Design review of a minibinder against the bacterial glycine cleavage system H protein

Target, glycine cleavage system H protein: MSIPQELYYTKDHEWLRKEGDEVVIGITRFAADQLGDVVFVELPQVEDTLQMGGTFGVVESVKAASDLFSPITGQVIATNPDLAEAPELVNEDPYGKGWMLRLKPEDPAQMDALLTAQAYTAWLETCSSFAVRFGQNLTL

Starting binder: PGRFVRAFIRYLRRLLRKRPDLSERQRERIRRRIRIAEEHAEEFEDDSREFRRFLLRRVRRILEEEEEQ

This is the structural model for those sequences.
């Protein structure tokens, strides 16, 4: 699984790309793959203020729904208008056309608490190892 | 109709186009879900998470029936 090396990540499978004094946020390919076909994405409104670790929206698939958590505290500058009519972009291009929102960070130093690509890769390996160890008898 | 109902119908129509492997029974059941959603679109103003999951679980069951065979 390709993990873009220039992004920051959360343990909840959101990614963050720094673009000047703003950031772009979406979910990882791992998260999109776990969801399957994305049908609906509920996003905040422009000018909403989000808190680091707080929910900002919901992604719905045939298999599951998942809350979306903001990697940082900031104000919503934009949301991806294409996701209303083409939510499958989240599956098809999670790091590009499947982007979800753009924020103006309140405190850019919060990015120091996020995972690097290497740390996120290690986190994914921990999640996979746990499931494999109990896969035979797990009640998931 | 609300945002979710439009997205739901759009997804089901896309599913019929993009999944040639679906059985005719699955296709008929999906078409029925589309027809119901269209006929009741104004009643689907409730955009609650519970309602969205209710509708999507019905589609999941349609898709999974053929995987079990």
């Amino acid at each position: 699984m390709s993990i873009p090396q220039e992004l920051y990540y959360t343990k909840d499978h959101e990614w963050l790309r720094k673009e000047g004094d703003e950031v772009v946020i979406g979910i990882t390919r791992f998260a999109a793959d776990q969801l399957g076909d994305v049908v609906f994405v509920e996003l905040p409104q422009v000018e909403d203020t989000l808190q680091m670790g707080g929910t900002f929206g919901v992604v719905e698939s045939v298999k599951a729904a998942s809350d979306l958590f903001s990697p940082i505290t900031g104000q919503v500058i934009a949301t991806n208008p294409d996701l209303a009519e083409a939510p499958e972009l989240v599956n098809e291009d999670p790091y590009g056309k499947g982007w979800m929102l753009r924020l103006k960070p309140e405190d850019p130093a919060q990015m120091d608490a996020l995972l690097t690509a290497q740390a996120y890769t290690a986190w994914l390996e921990t999640c996979s190892s746990f499931a494999v160890r109990f896969g035979q008898n797990l009640t998931l | 109709p609300g945002r979710f109902v439009r997205a739901f119908i759009r997804y089901l129509r896309r599913l019929l186009r993009k999944r040639p492997d679906l059985s005719e029974r699955q296709r008929e059941r999906i078409r029925r879900r589309i027809r119901i959603a269209e006929e009741h679109a104004e009643e689907f103003e409730d955009d609650s998470r519970e309602f969205r999951r209710f509708l999507l679980r019905r589609v999941r069951r349609i898709l999974e029936e053929e995987e079990e065979q």

All structures here were modeled, and the binding outcomes are predictions drawn from them, not measurements.

The first step was Arg32Glu, and in silico its affinity improved over the starting design. Position 32, in the binder's second helix, made no lasting contact with the target as either arginine or glutamate, so the contacts did not explain the gain. The substitution was carried forward.

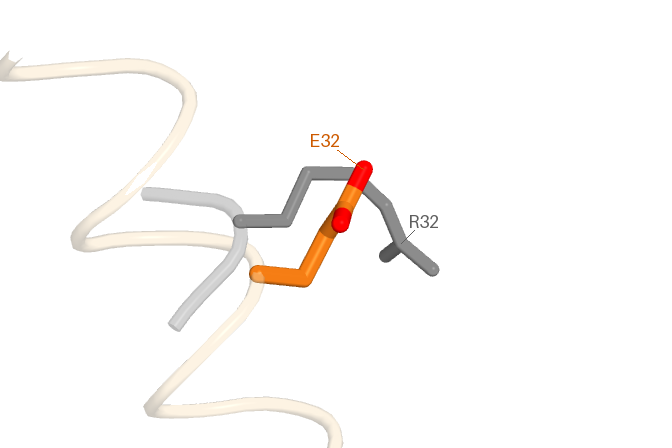
Arg32Glu, with the old side chain in gray and the new one in orange; target residues, blue in the close-ups, are too distant to appear here. Throughout, dashed lines are the polar contacts of just the one model drawn; the description keeps to bonds found in a majority of the models.

Under Tyr11Ile, in the binder's first helix, the predicted interaction was strongly disfavored relative to the best design so far. Tyrosine had hydrogen-bonded to target Asp37 and rested against Asp37, Val39 and Val62. Isoleucine still touched Asp37 and Val39 and reached target Glu88, but lost the hydrogen bond and Val62, while several contacts elsewhere rearranged. The site probably suited a long ring tipped with a hydroxyl, and Tyr11 stayed.

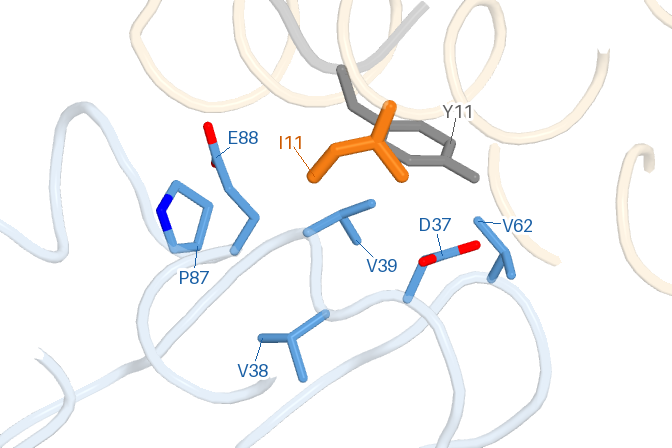
Tyr11Ile among target residues including Asp37, Val39, Val62 and Glu88.

Once Phe4Asn was in the first helix, predicted affinity was far lower than for the best design so far. Both side chains lay against target Phe40, but a small polar amide was probably a poor substitute for an aromatic partner. Although other contacts formed, binder Tyr11 and Arg60 lost their hydrogen bonds to the target. Phe4 was retained.

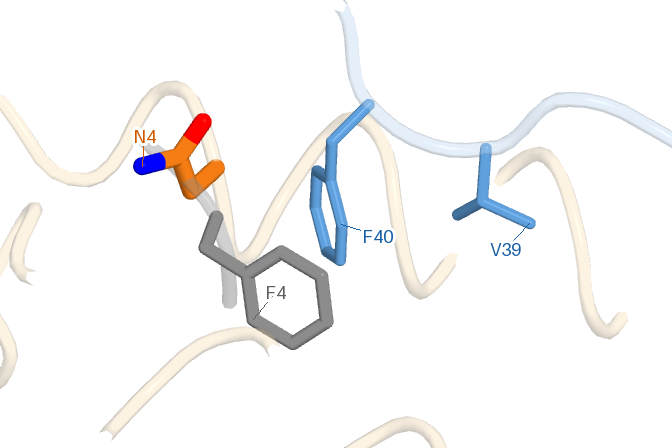
Phe4Asn beside target Val39 and Phe40.

Arg14His, also in the first helix, compromised the computed affinity and was dropped. Arginine had lain against target Glu88 and formed a salt bridge with it, whereas histidine held no stable contact. Being shorter and mostly uncharged, it probably could not maintain that pairing.

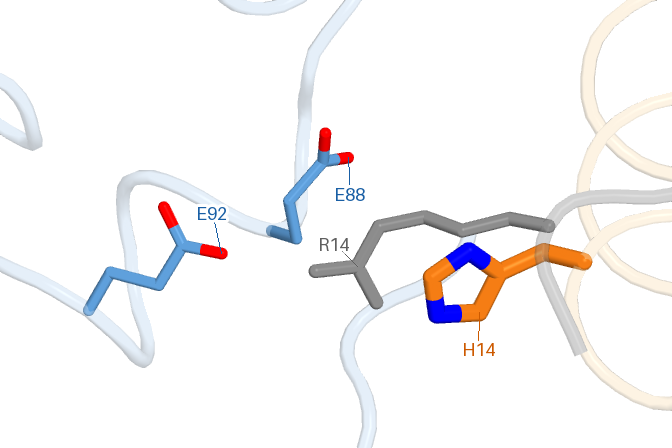
Arg14His with target Glu88 and Glu92.

Phe8Val was predicted to leave the binder better able to bind than the best design so far. Either residue at this first-helix position only grazed target Val39, and the differences appeared elsewhere. Binder Ala7 gained contact with target Phe40, and binder Phe4 and Leu56 with target Glu60, while Leu56 left target Val62. The smaller side chain may have let its neighbors settle more favorably. Phe8Val was carried forward alongside Arg32Glu.

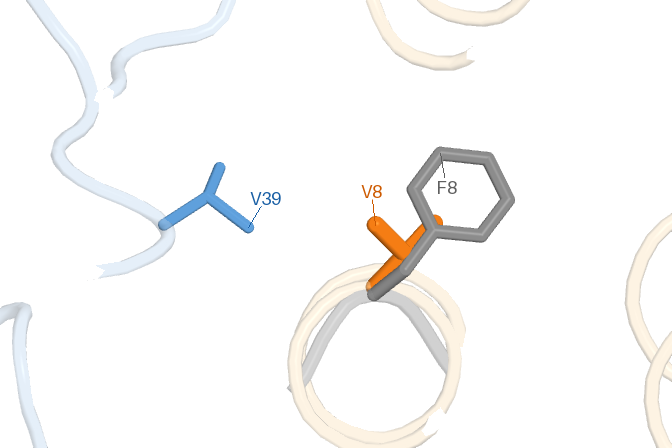
Phe8Val next to target Val39.

The Arg52Met variant, altered in the third helix, was predicted to bind far worse than that double substitution. Arginine had formed salt bridges with target Glu42 and Glu60 while leaning on Phe40 and Glu60. Methionine kept none of these contacts. The binder shifted on the target, and its Arg53 lost hydrogen bonds to the backbone of target Ser61 and Val62. Binder Arg49 took over both glutamates, apparently without making up the loss, and the substitution was discarded.

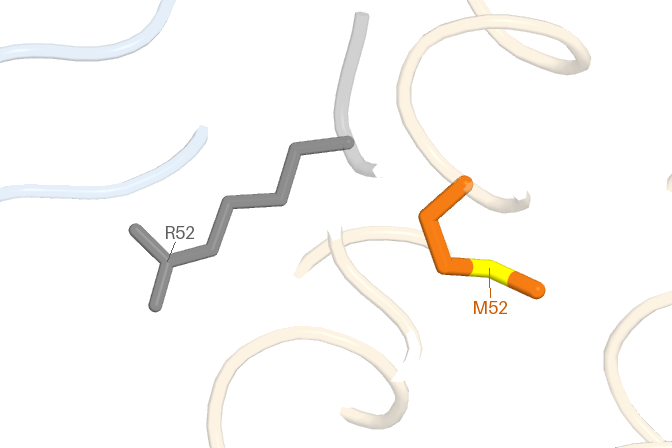
Arg52Met, with the earlier binder laid onto the new pose and no target residue near enough to draw.

In silico, the affinity of Arg52Asn declined sharply relative to the best design so far. The variant could not be placed reliably on the target, so its contacts could not be read. Taken with methionine, it suggested that neither length nor polarity alone could replace a long, positively charged side chain. Arg52 remained.

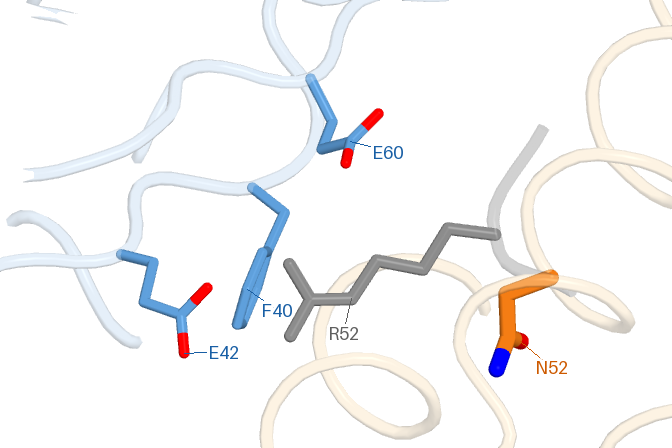
Arg52Asn laid onto the earlier design's pose, with target Phe40, Glu42 and Glu60.

With Asp47Arg, in a binder loop, the modeled interaction was disfavored. Neither residue engaged the target consistently, and the only contact change was an added salt bridge between binder Arg14 and target Glu92. This left the decline unexplained, and Asp47 was kept.

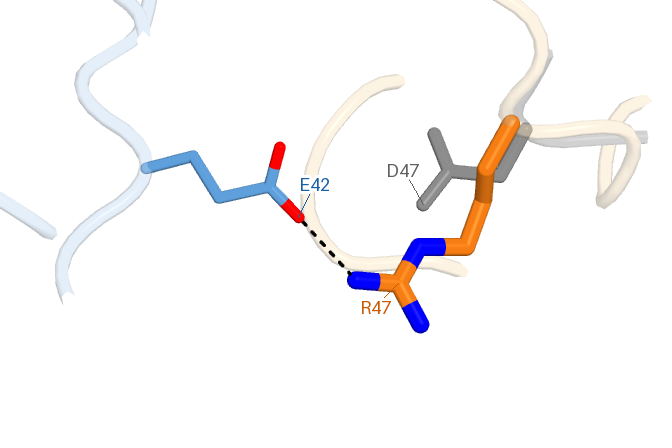
Asp47Arg near target Glu42.

Once Arg53Lys was in the third helix, expected affinity was lower than for the best design so far. Arginine had formed a salt bridge with target Glu60, hydrogen-bonded to the backbone of Ser61, Val62 and Ala64, and sat against Ala64 and Ala65. Lysine preserved the charge but held no persistent contact. The position therefore seemed to depend on arginine's flat guanidinium group, which can donate hydrogen bonds in several directions. Lysine was not adopted.

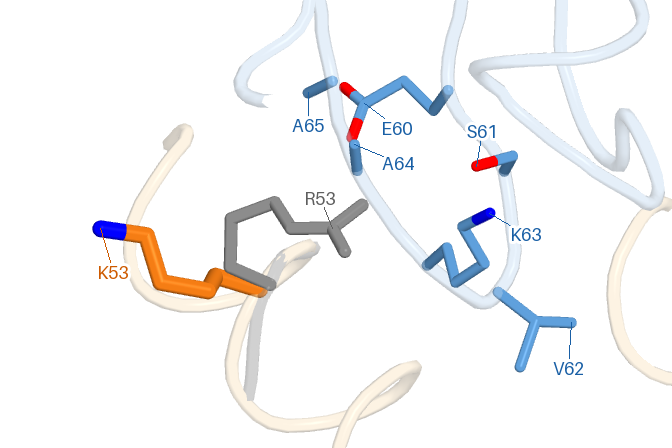
Arg53Lys along the target stretch from Glu60 to Ala65.

Arg53Trp compromised predicted affinity and was set aside. Tryptophan lay against target Lys63 and Ala65 but reproduced neither arginine's salt bridge nor its backbone hydrogen bonds. A broad ring apparently could not compensate for those polar interactions.

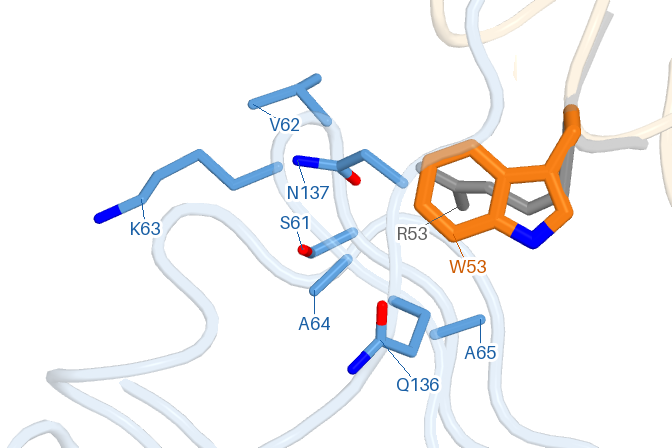
Arg53Trp with target Ser61 through Ala65, Gln136 and Asn137.

Arg60Val, farther along the third helix, was expected to leave the binder less able to bind than the best design so far. Arginine had contacted target Val62 and Lys63 and hydrogen-bonded to the Lys63 backbone. Valine reached only Val62, and binder Arg53 and Leu56 also lost some packing. It probably lacked both the reach and the donor group this site favored, so Arg60 stayed.

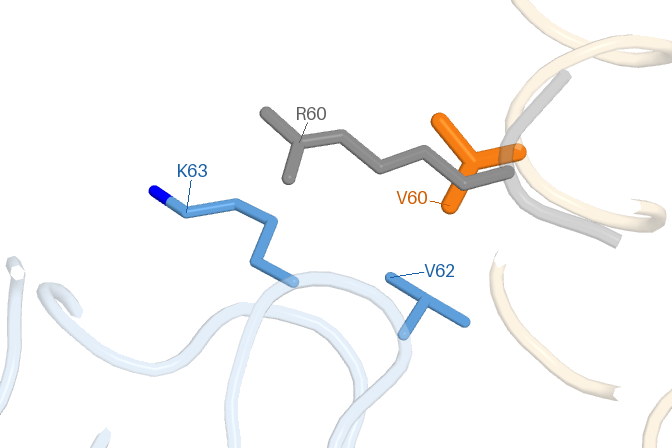
Arg60Val beside target Val62 and Lys63.

The Leu15Arg variant was predicted to bind far worse and was not kept. Leucine, in the first helix, had only brushed target Asp37, while arginine formed a salt bridge with it. The contacts alone did not explain the result. One possibility is that leucine supported the binder's own fold, and another is that stripping water from the charges cost more than their pairing returned.

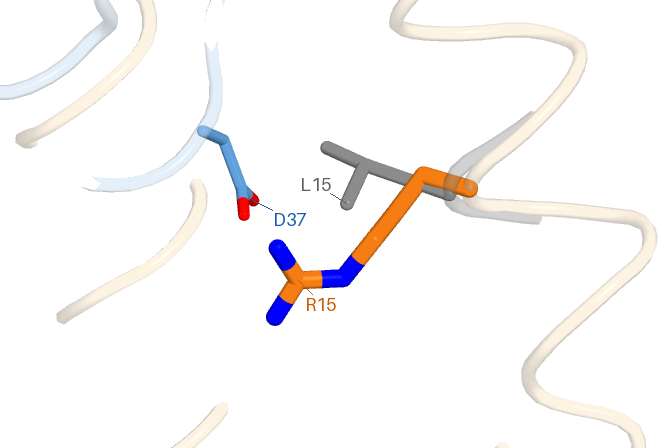
Leu15Arg next to target Asp37.

Under Arg60Phe, the computed interaction was strongly disfavored against the best design so far. Phenylalanine preserved contact with target Val62 and Lys63, and binder Leu56 regained Val62, but the hydrogen bond to the Lys63 backbone disappeared. Valine had lost the same bond, which suggested that it or the positive charge mattered, though the contacts did not show why the penalty was larger here. Arg60 was again retained.

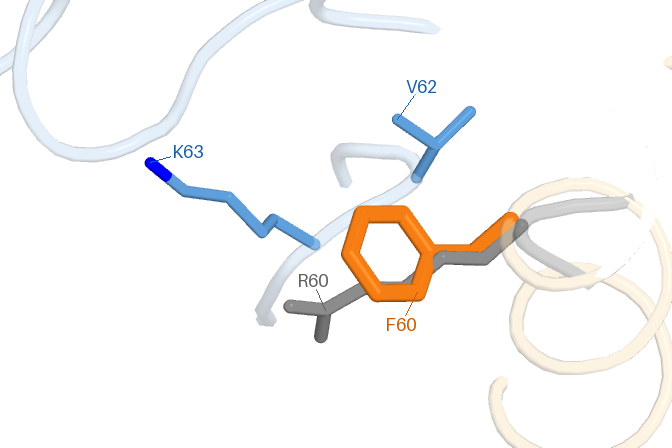
Arg60Phe beside target Val62 and Lys63.

With Leu56Tyr in the third helix, predicted affinity was far lower. Leucine had fitted against target Val39 and Glu60, while the tyrosine variant yielded no trustworthy arrangement of the complex. The larger, more polar side chain may have crowded the interface, and Leu56 was kept.

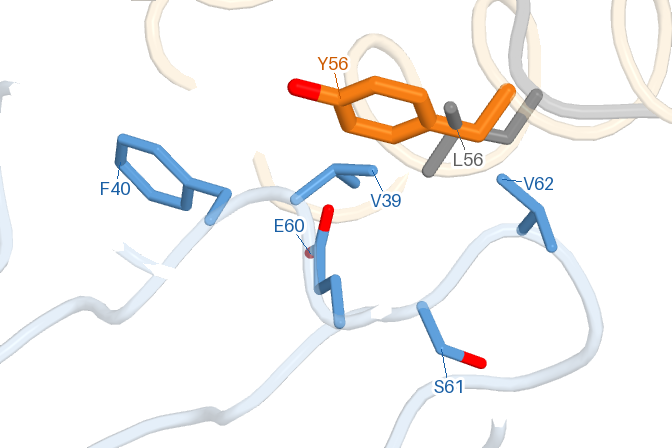
Leu56Tyr laid onto the earlier design's pose, with target Val39, Phe40 and Glu60 through Val62.

Ile36Phe left computed affinity essentially unaltered from the best design so far. This second-helix position had no sustained contact with the target before or after. Binder Arg14 gained a salt bridge with target Glu92 to no evident benefit, and the substitution was not carried forward.

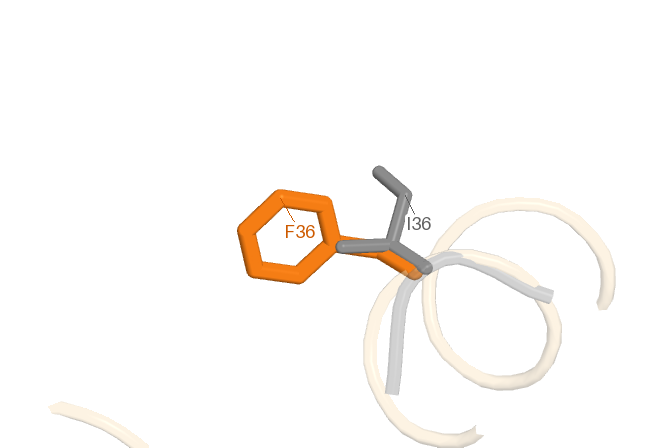
Ile36Phe, with no target residue close enough to be shown.

Arg53Val was predicted to leave the binder less able to bind. Valine touched only target Leu140, giving up arginine's salt bridge and backbone hydrogen bonds. Binder Leu56 also lost its packing against target Glu60, as did binder Arg60 against target Lys63. As with lysine and tryptophan, the missing guanidinium group was the likely cause, and Arg53 stayed.

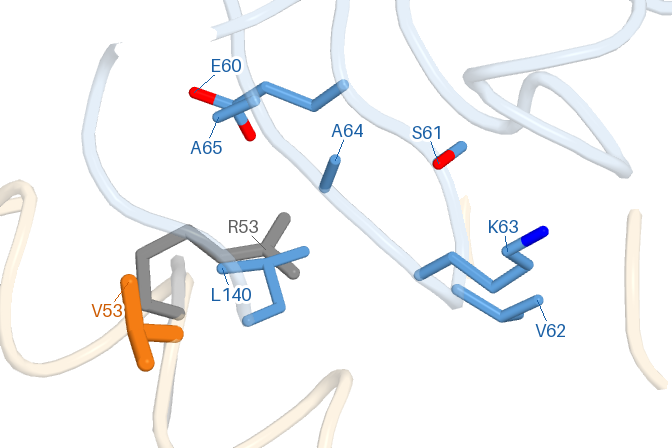
Arg53Val with target Glu60 through Ala65 and Leu140.

The best design overall was Arg32Glu/Phe8Val. It was predicted to bind far better than the starting binder, and its interface was modeled with confidence.

Final binder: PGRFVRAVIRYLRRLLRKRPDLSERQRERIRERIRIAEEHAEEFEDDSREFRRFLLRRVRRILEEEEEQ

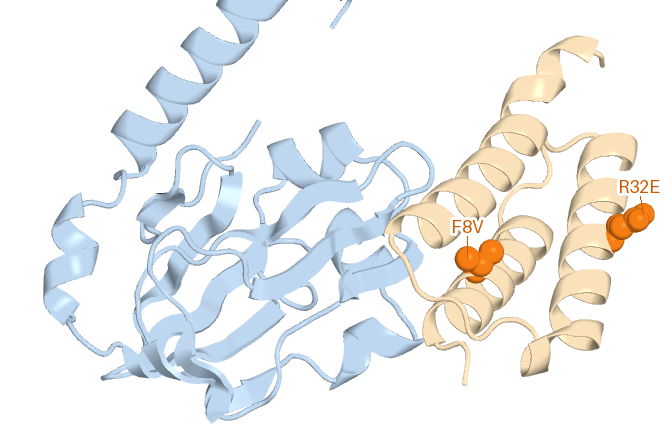
The whole final complex, with the target in pale blue, the binder in pale orange and the side chains from Arg32Glu/Phe8Val as orange spheres.

The predictions favored a binder that covered the target's nonpolar Val39, Phe40 and Val62 while pairing with nearby acidic side chains and exposed backbone. On the binder's first helix, this meant an aromatic Phe4 against target Phe40, Tyr11 hydrogen-bonded to target Asp37, and a long, cationic Arg14 at target Glu88. Valine was preferred to phenylalanine at binder position 8. On the third helix, the models favored Arg52 bridging target Glu42 and Glu60, Arg53 and Arg60 donating hydrogen bonds to the target backbone between Ser61 and Ala64, and an aliphatic Leu56 against target Val39. Away from the interface, glutamate was preferred to arginine at binder position 32.

The predictions argued against replacing those interface arginines, even with lysine at position 53, against removing the binder's rings at positions 4 and 11, and against tyrosine at 56. They also gave no support to adding positive charge indiscriminately: arginine at binder position 15 or 47 lowered predicted affinity, even though a new salt bridge appeared in each model.